# Sequence variants of a minibinder against the trigger factor PPIase domain

The target is the FKBP-type PPIase domain of trigger factor from Deinococcus radiodurans.

Target sequence: ADQVTIQELGEGDSEEGGSYPIYLDMAEEHVRNALLGKSAGDVVDITVPAHQHGDHEHAEHTVRVKVVEVSSKKLQ

Starting binder: SSPMERRAERIIRKIFEEYPEFFKNIPNKEKVIRHLVRIFVEGYESLTEEEFFREVYDFMRSMGKAKHIAEDIADAFVEELRKLRQ

All structures and binding effects here were computed rather than measured.

## 1. Y19Q+K24R+V32Y

Following Y19Q+K24R+V32Y, the target was predicted to be bound about as well as by the starting design, which remained the reference. Binder Gln19, in a loop, gained a hydrogen bond to the backbone of target Gln52, while Arg24 only grazed target Glu28. In helix 3, Tyr32 lay against target Met26 as valine had, but binder Phe59 lost its contact with that methionine. The gains and the loss may have cancelled.

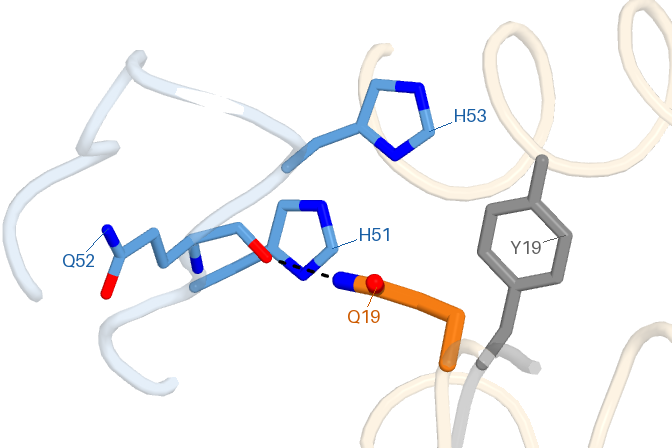
Y19Q near target His51, Gln52 and His53, with the old side chain gray, the new one orange and target residues blue. These views use one predicted model apiece and draw its polar contacts as dashes; the text follows the consensus of the predictions, so the two can differ.

## 2. F22E+I26L+N28D

With F22E+I26L+N28D, predicted binding went up sharply, and this candidate became the reference. In binder helix 2, Phe22 had rested against target His51, whereas Glu22 hydrogen-bonded to both His51 and His53. A carboxylate is a good partner for histidine, which may have outweighed repulsion from nearby target Glu28. Binder Glu21 also gained a hydrogen bond to the backbone of target Gln52.

In the following loop, Leu26 packed against target Glu28, where isoleucine had only brushed Met26. Binder Asp28 gave up the asparagine's hydrogen bond to the backbone of target Asp25. The histidine contacts are a plausible source of the gain, but none of the three mutations was tested alone.

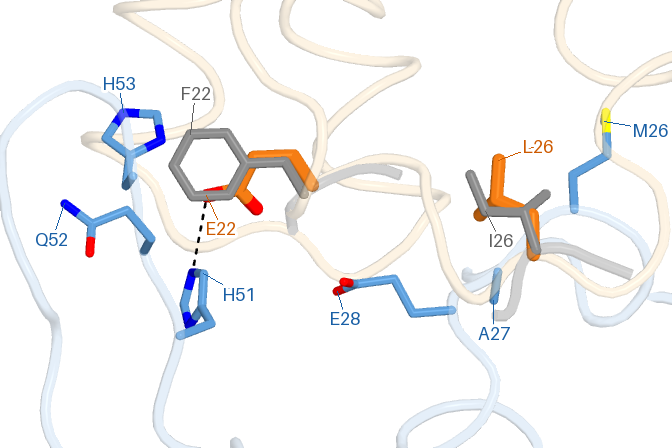
F22E and I26L with target Met26 to Glu28 and His51 to His53.

## 3. P27G

As a variant of the reference, P27G was modelled as an equally effective binder and was not kept. The loop proline had leaned on target Glu29. Glycine, which is flexible and has the amide hydrogen that proline lacks, instead made backbone hydrogen bonds with target Met26 and Ala27. Binder Asp28 also paired with the backbone of target Asp25, but the two negative charges came close, possibly offsetting the benefit.

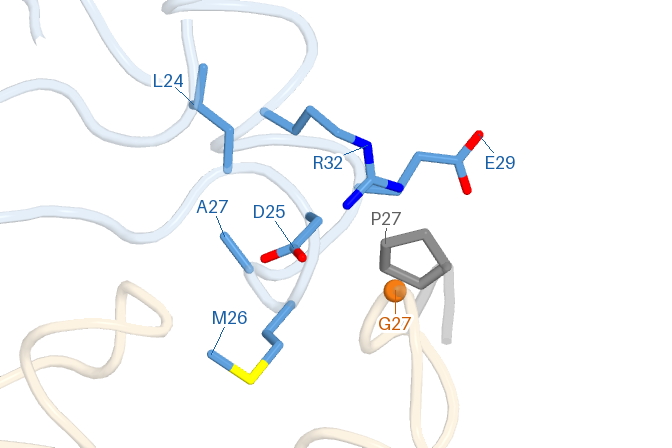
P27G with target Leu24 to Ala27, Glu29 and Arg32.

## 4. Y19F+M63L

Y19F+M63L appeared detrimental to predicted binding and was dropped. Binder Phe19 still touched target His53. Leu63, in helix 4, kept the backbone hydrogen bond to target Glu28 and added contact with Met26. The losses lay in binder helix 2: Glu21 and Asn25 lost their hydrogen bonds to target Gln52 and Glu29, and Glu22 no longer packed against target His53. These conservative mutations may have shifted that helix.

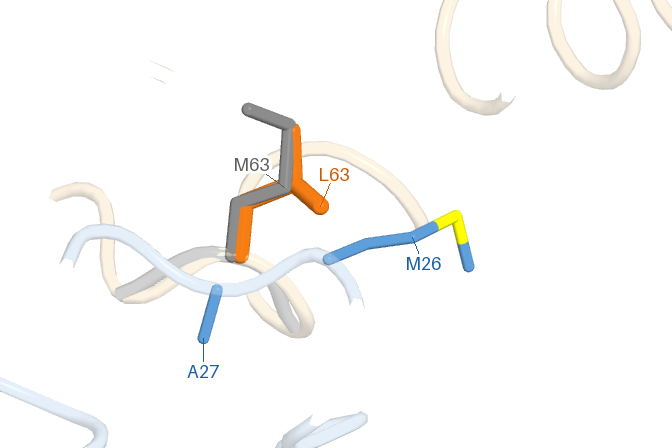
M63L beside target Met26 and Ala27.

## 5. S62G

Following S62G, the target was expected to be bound less well, so the reference stood. Ser62 in binder helix 4 had packed against target Tyr23 and shared a backbone hydrogen bond with it. Glycine kept neither interaction, and binder Tyr19 and Glu21 also came away from target His53 and Gln52. Glycine can form the same backbone bond, so its loss suggests that the binder sat differently.

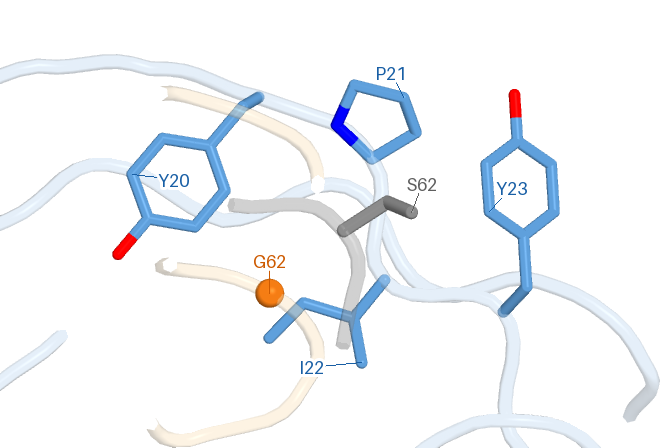
S62G with target Tyr20, Pro21, Ile22 and Tyr23.

## 6. H35N+S62G

With H35N+S62G, computed binding stayed put, as did the reference. In helix 3, Asn35 touched target Met26 as histidine had. This time Gly62 retained the backbone bond to target Tyr23, and binder Arg38 gained a hydrogen bond to the backbone of target Gln76. H35N apparently offset the cost of the glycine, though the contacts at position 35 do not show how.

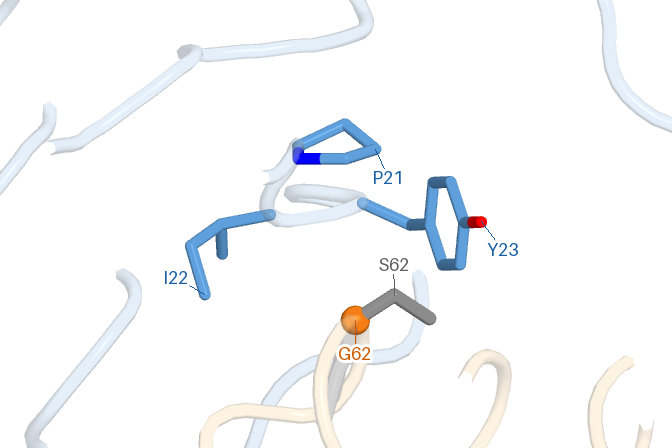
S62G beside target Pro21, Ile22 and Tyr23.

## 7. P27G+S62G

As a variant of the reference, P27G+S62G was predicted to be a slightly stronger binder, and both mutations were carried forward. Binder Gly27 and Asp28 gained backbone hydrogen bonds along target Asp25 to Ala27, while Gly62 held its bond to target Tyr23 without the serine's packing. Separately, one mutation had been neutral and the other harmful. Perhaps the new loop pairing positioned helix 4 so that glycine could keep its bond.

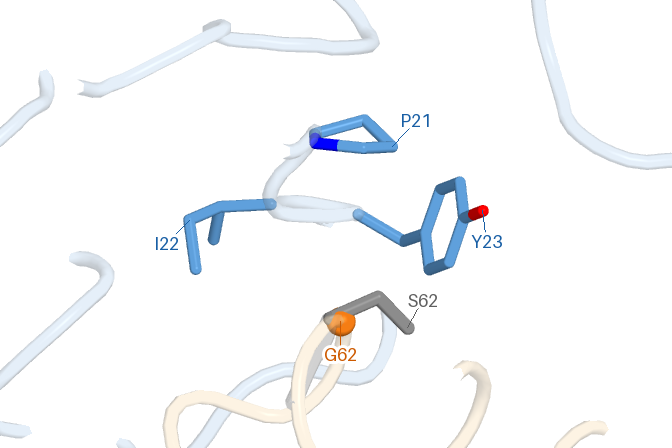
S62G next to target Pro21 to Tyr23.

## 8. V32G+F59V+R61W

V32G+F59V+R61W appeared severely detrimental to modelled binding and was discarded. No reliable bound arrangement emerged, leaving only the old contacts to interpret. Binder Val32 and Phe59 had both packed against target Met26, with Phe59 also reaching target Leu75. Binder Arg61 had formed a salt bridge with target Glu8 and lain against Tyr20. Shrinking two hydrophobic side chains and removing the charge probably undermined both patches, and glycine may have destabilized helix 3.

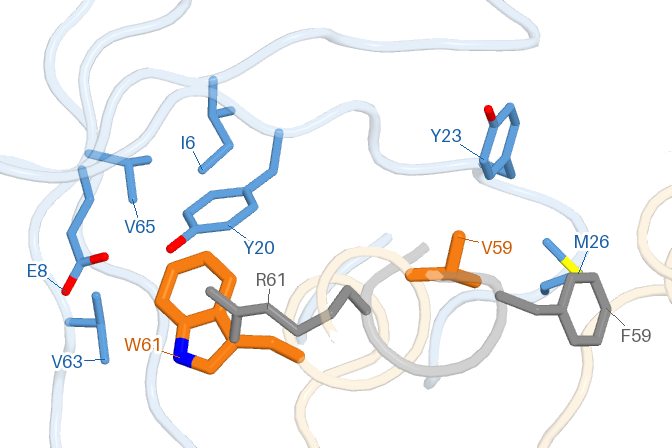
R61W and F59V with target residues including Glu8, Tyr20, Tyr23 and Met26.

## 9. E21N+G62S

Following E21N+G62S, the target was predicted to be bound worse than by the reference, which was retained. Asn21 kept the glutamate's interactions with target Gln52 but lost contact with His51, and binder Asp72 stopped packing against target His53. Restoring Ser62 recovered packing against target Tyr23 and added a hydrogen bond to the backbone of Pro21. The losses at the histidines may have mattered more, but either mutation could be responsible.

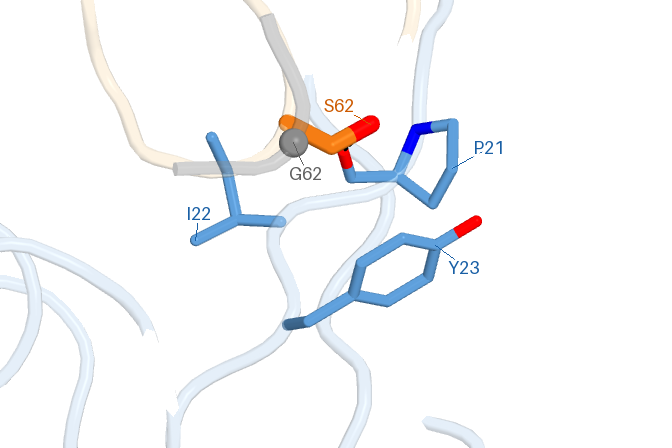
G62S with target Pro21, Ile22 and Tyr23.

## 10. V32A+H35N+M63L

With V32A+H35N+M63L, predicted binding held steady, and the candidate was set aside. Binder Ala32 and Leu63 both still reached target Met26, although position 63 lost target Tyr23. Asn35 only skimmed target Met26, Leu75 and Gln76, all of which histidine had engaged. Neighbours may have compensated: binder Arg38 took over the hydrogen bond to target Gln76, and Phe59 picked up target Tyr23.

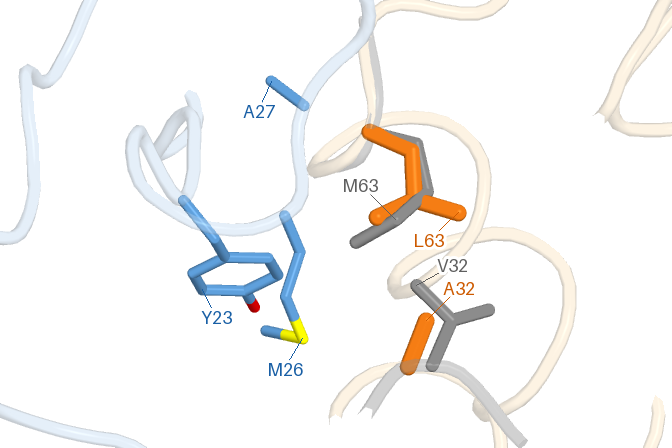
M63L and V32A with target Tyr23, Met26 and Ala27.

## 11. Y19F

As a variant of the reference, Y19F was computed to bind equally well and was not adopted. Without its hydroxyl, the ring still met target His53 but no longer Gly54, and binder Glu21 lost its hydrogen bond to target Gln52. The hydroxyl thus seemed dispensable here. This does not pin the decline of candidate 4 on M63L, since the background differed and leucine was tolerated in candidate 10.

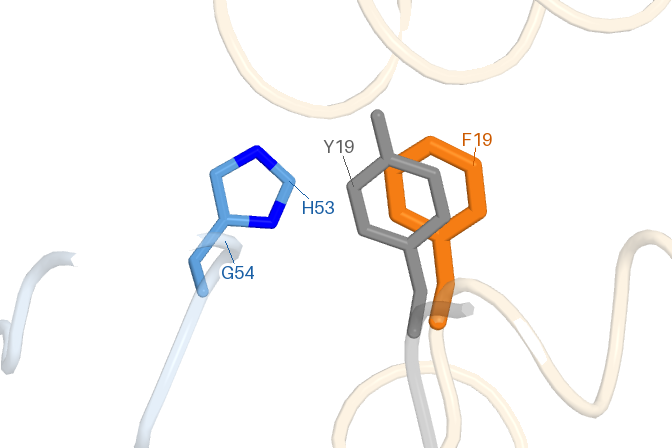
Y19F beside target His53 and Gly54.

## 12. M63V

M63V appeared slightly beneficial to predicted binding and became the reference. Valine kept the methionine's packing against target Met26 and its backbone bond to target Glu28, while contact with target Tyr23 passed to binder Phe59. A compact side chain may fit here with less loss of flexibility. However, Leu63 made the same contacts in candidate 10, so they do not fully explain the gain.

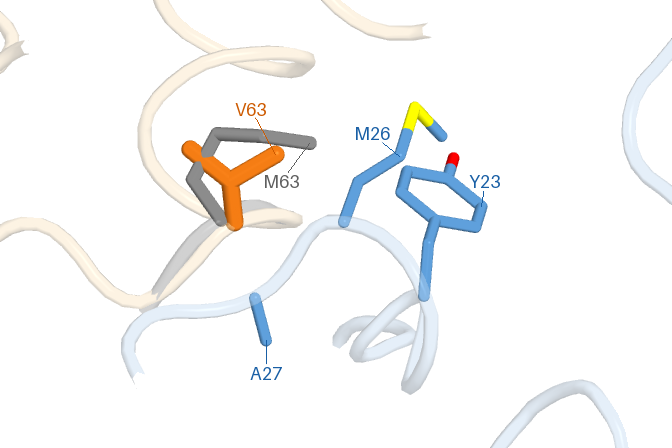
M63V with target Tyr23, Met26 and Ala27.

## 13. E21S+H35I

Following E21S+H35I, the target was expected to be bound as well as by the reference, which stayed in place. The short Ser21 scarcely reached target Gln52 and lost the hydrogen bond there. Ile35 covered target Met26 and Leu75 as histidine had, suggesting that this packing did not require a ring. A new hydrogen bond from binder Lys31 to the backbone of target Leu75 may have balanced the loss.

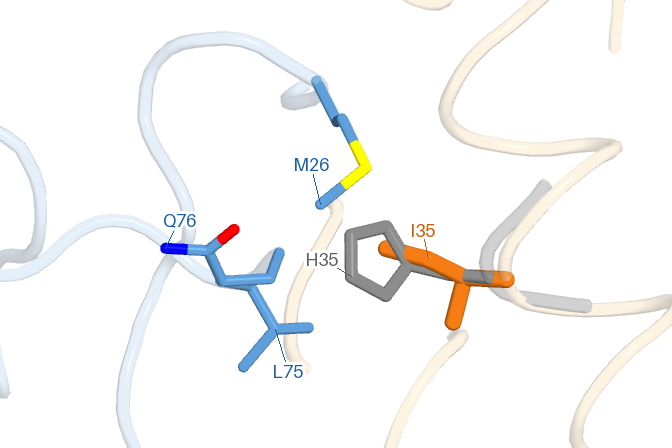
H35I with target Met26, Leu75 and Gln76.

## 14. G27L+R61W+G62E

With G27L+R61W+G62E, predicted binding fell steeply, and the candidate was rejected. The binder could not be placed reliably on the target. Both glycines had lain close against the target backbone, where larger side chains might clash, and tryptophan could not replace the salt bridge from binder Arg61 to target Glu8. R61W featured in both large declines, which makes it a suspect, but it was never tested alone.

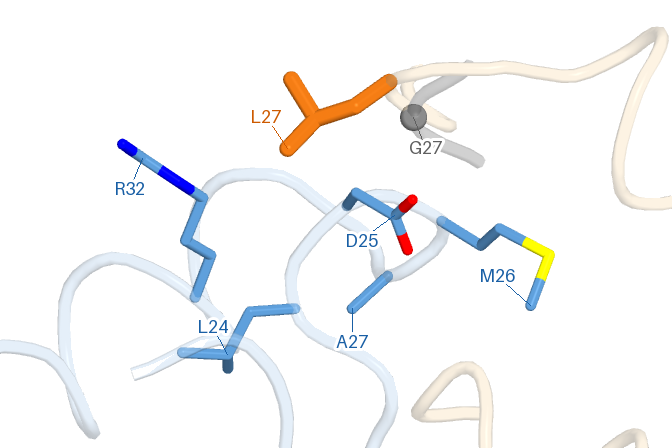
G27L with target Leu24 to Ala27 and Arg32.

## What the target wants from a binder

The best design was candidate 12, carrying F22E+I26L+P27G+N28D+S62G+M63V. It was predicted to bind far better than the start, with a confidently modelled interface.

Final sequence: SSPMERRAERIIRKIFEEYPEEFKNLGDKEKVIRHLVRIFVEGYESLTEEEFFREVYDFMRGVGKAKHIAEDIADAFVEELRKLRQ

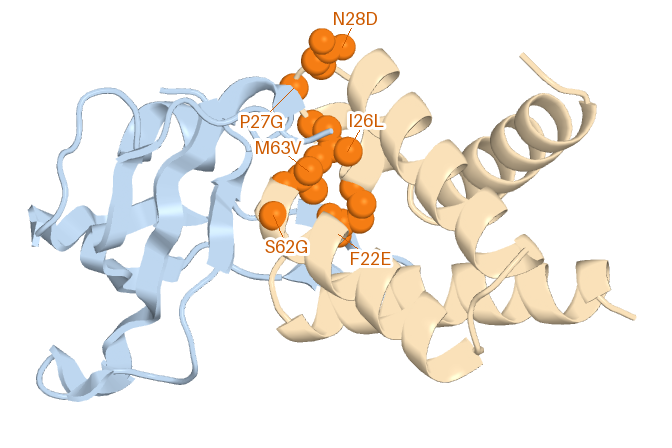
The final complex, with the target pale blue, the binder pale orange and side chains that differ from the start as orange spheres.

The predictions favored a largely hydrophobic cluster around target Met26, built from binder Val32, His35, Phe59 and a compact Val63, with room for variation at 32 and 35. Polar contacts flanked it: binder Glu22 with target His51 and His53, and salt bridges from binder Lys31, Arg61 and Lys65 to target Asp25, Glu8 and Glu28, respectively. Glycines at binder positions 27 and 62 allowed close backbone pairing and were slightly favored as a pair.

The predictions argued against introducing Gly62 alone and, in the backgrounds tested, against Y19F+M63L and E21N+G62S. They most strongly disfavored replacing Arg61 with tryptophan while also shrinking the cluster around target Met26 or putting large side chains at the two glycine positions.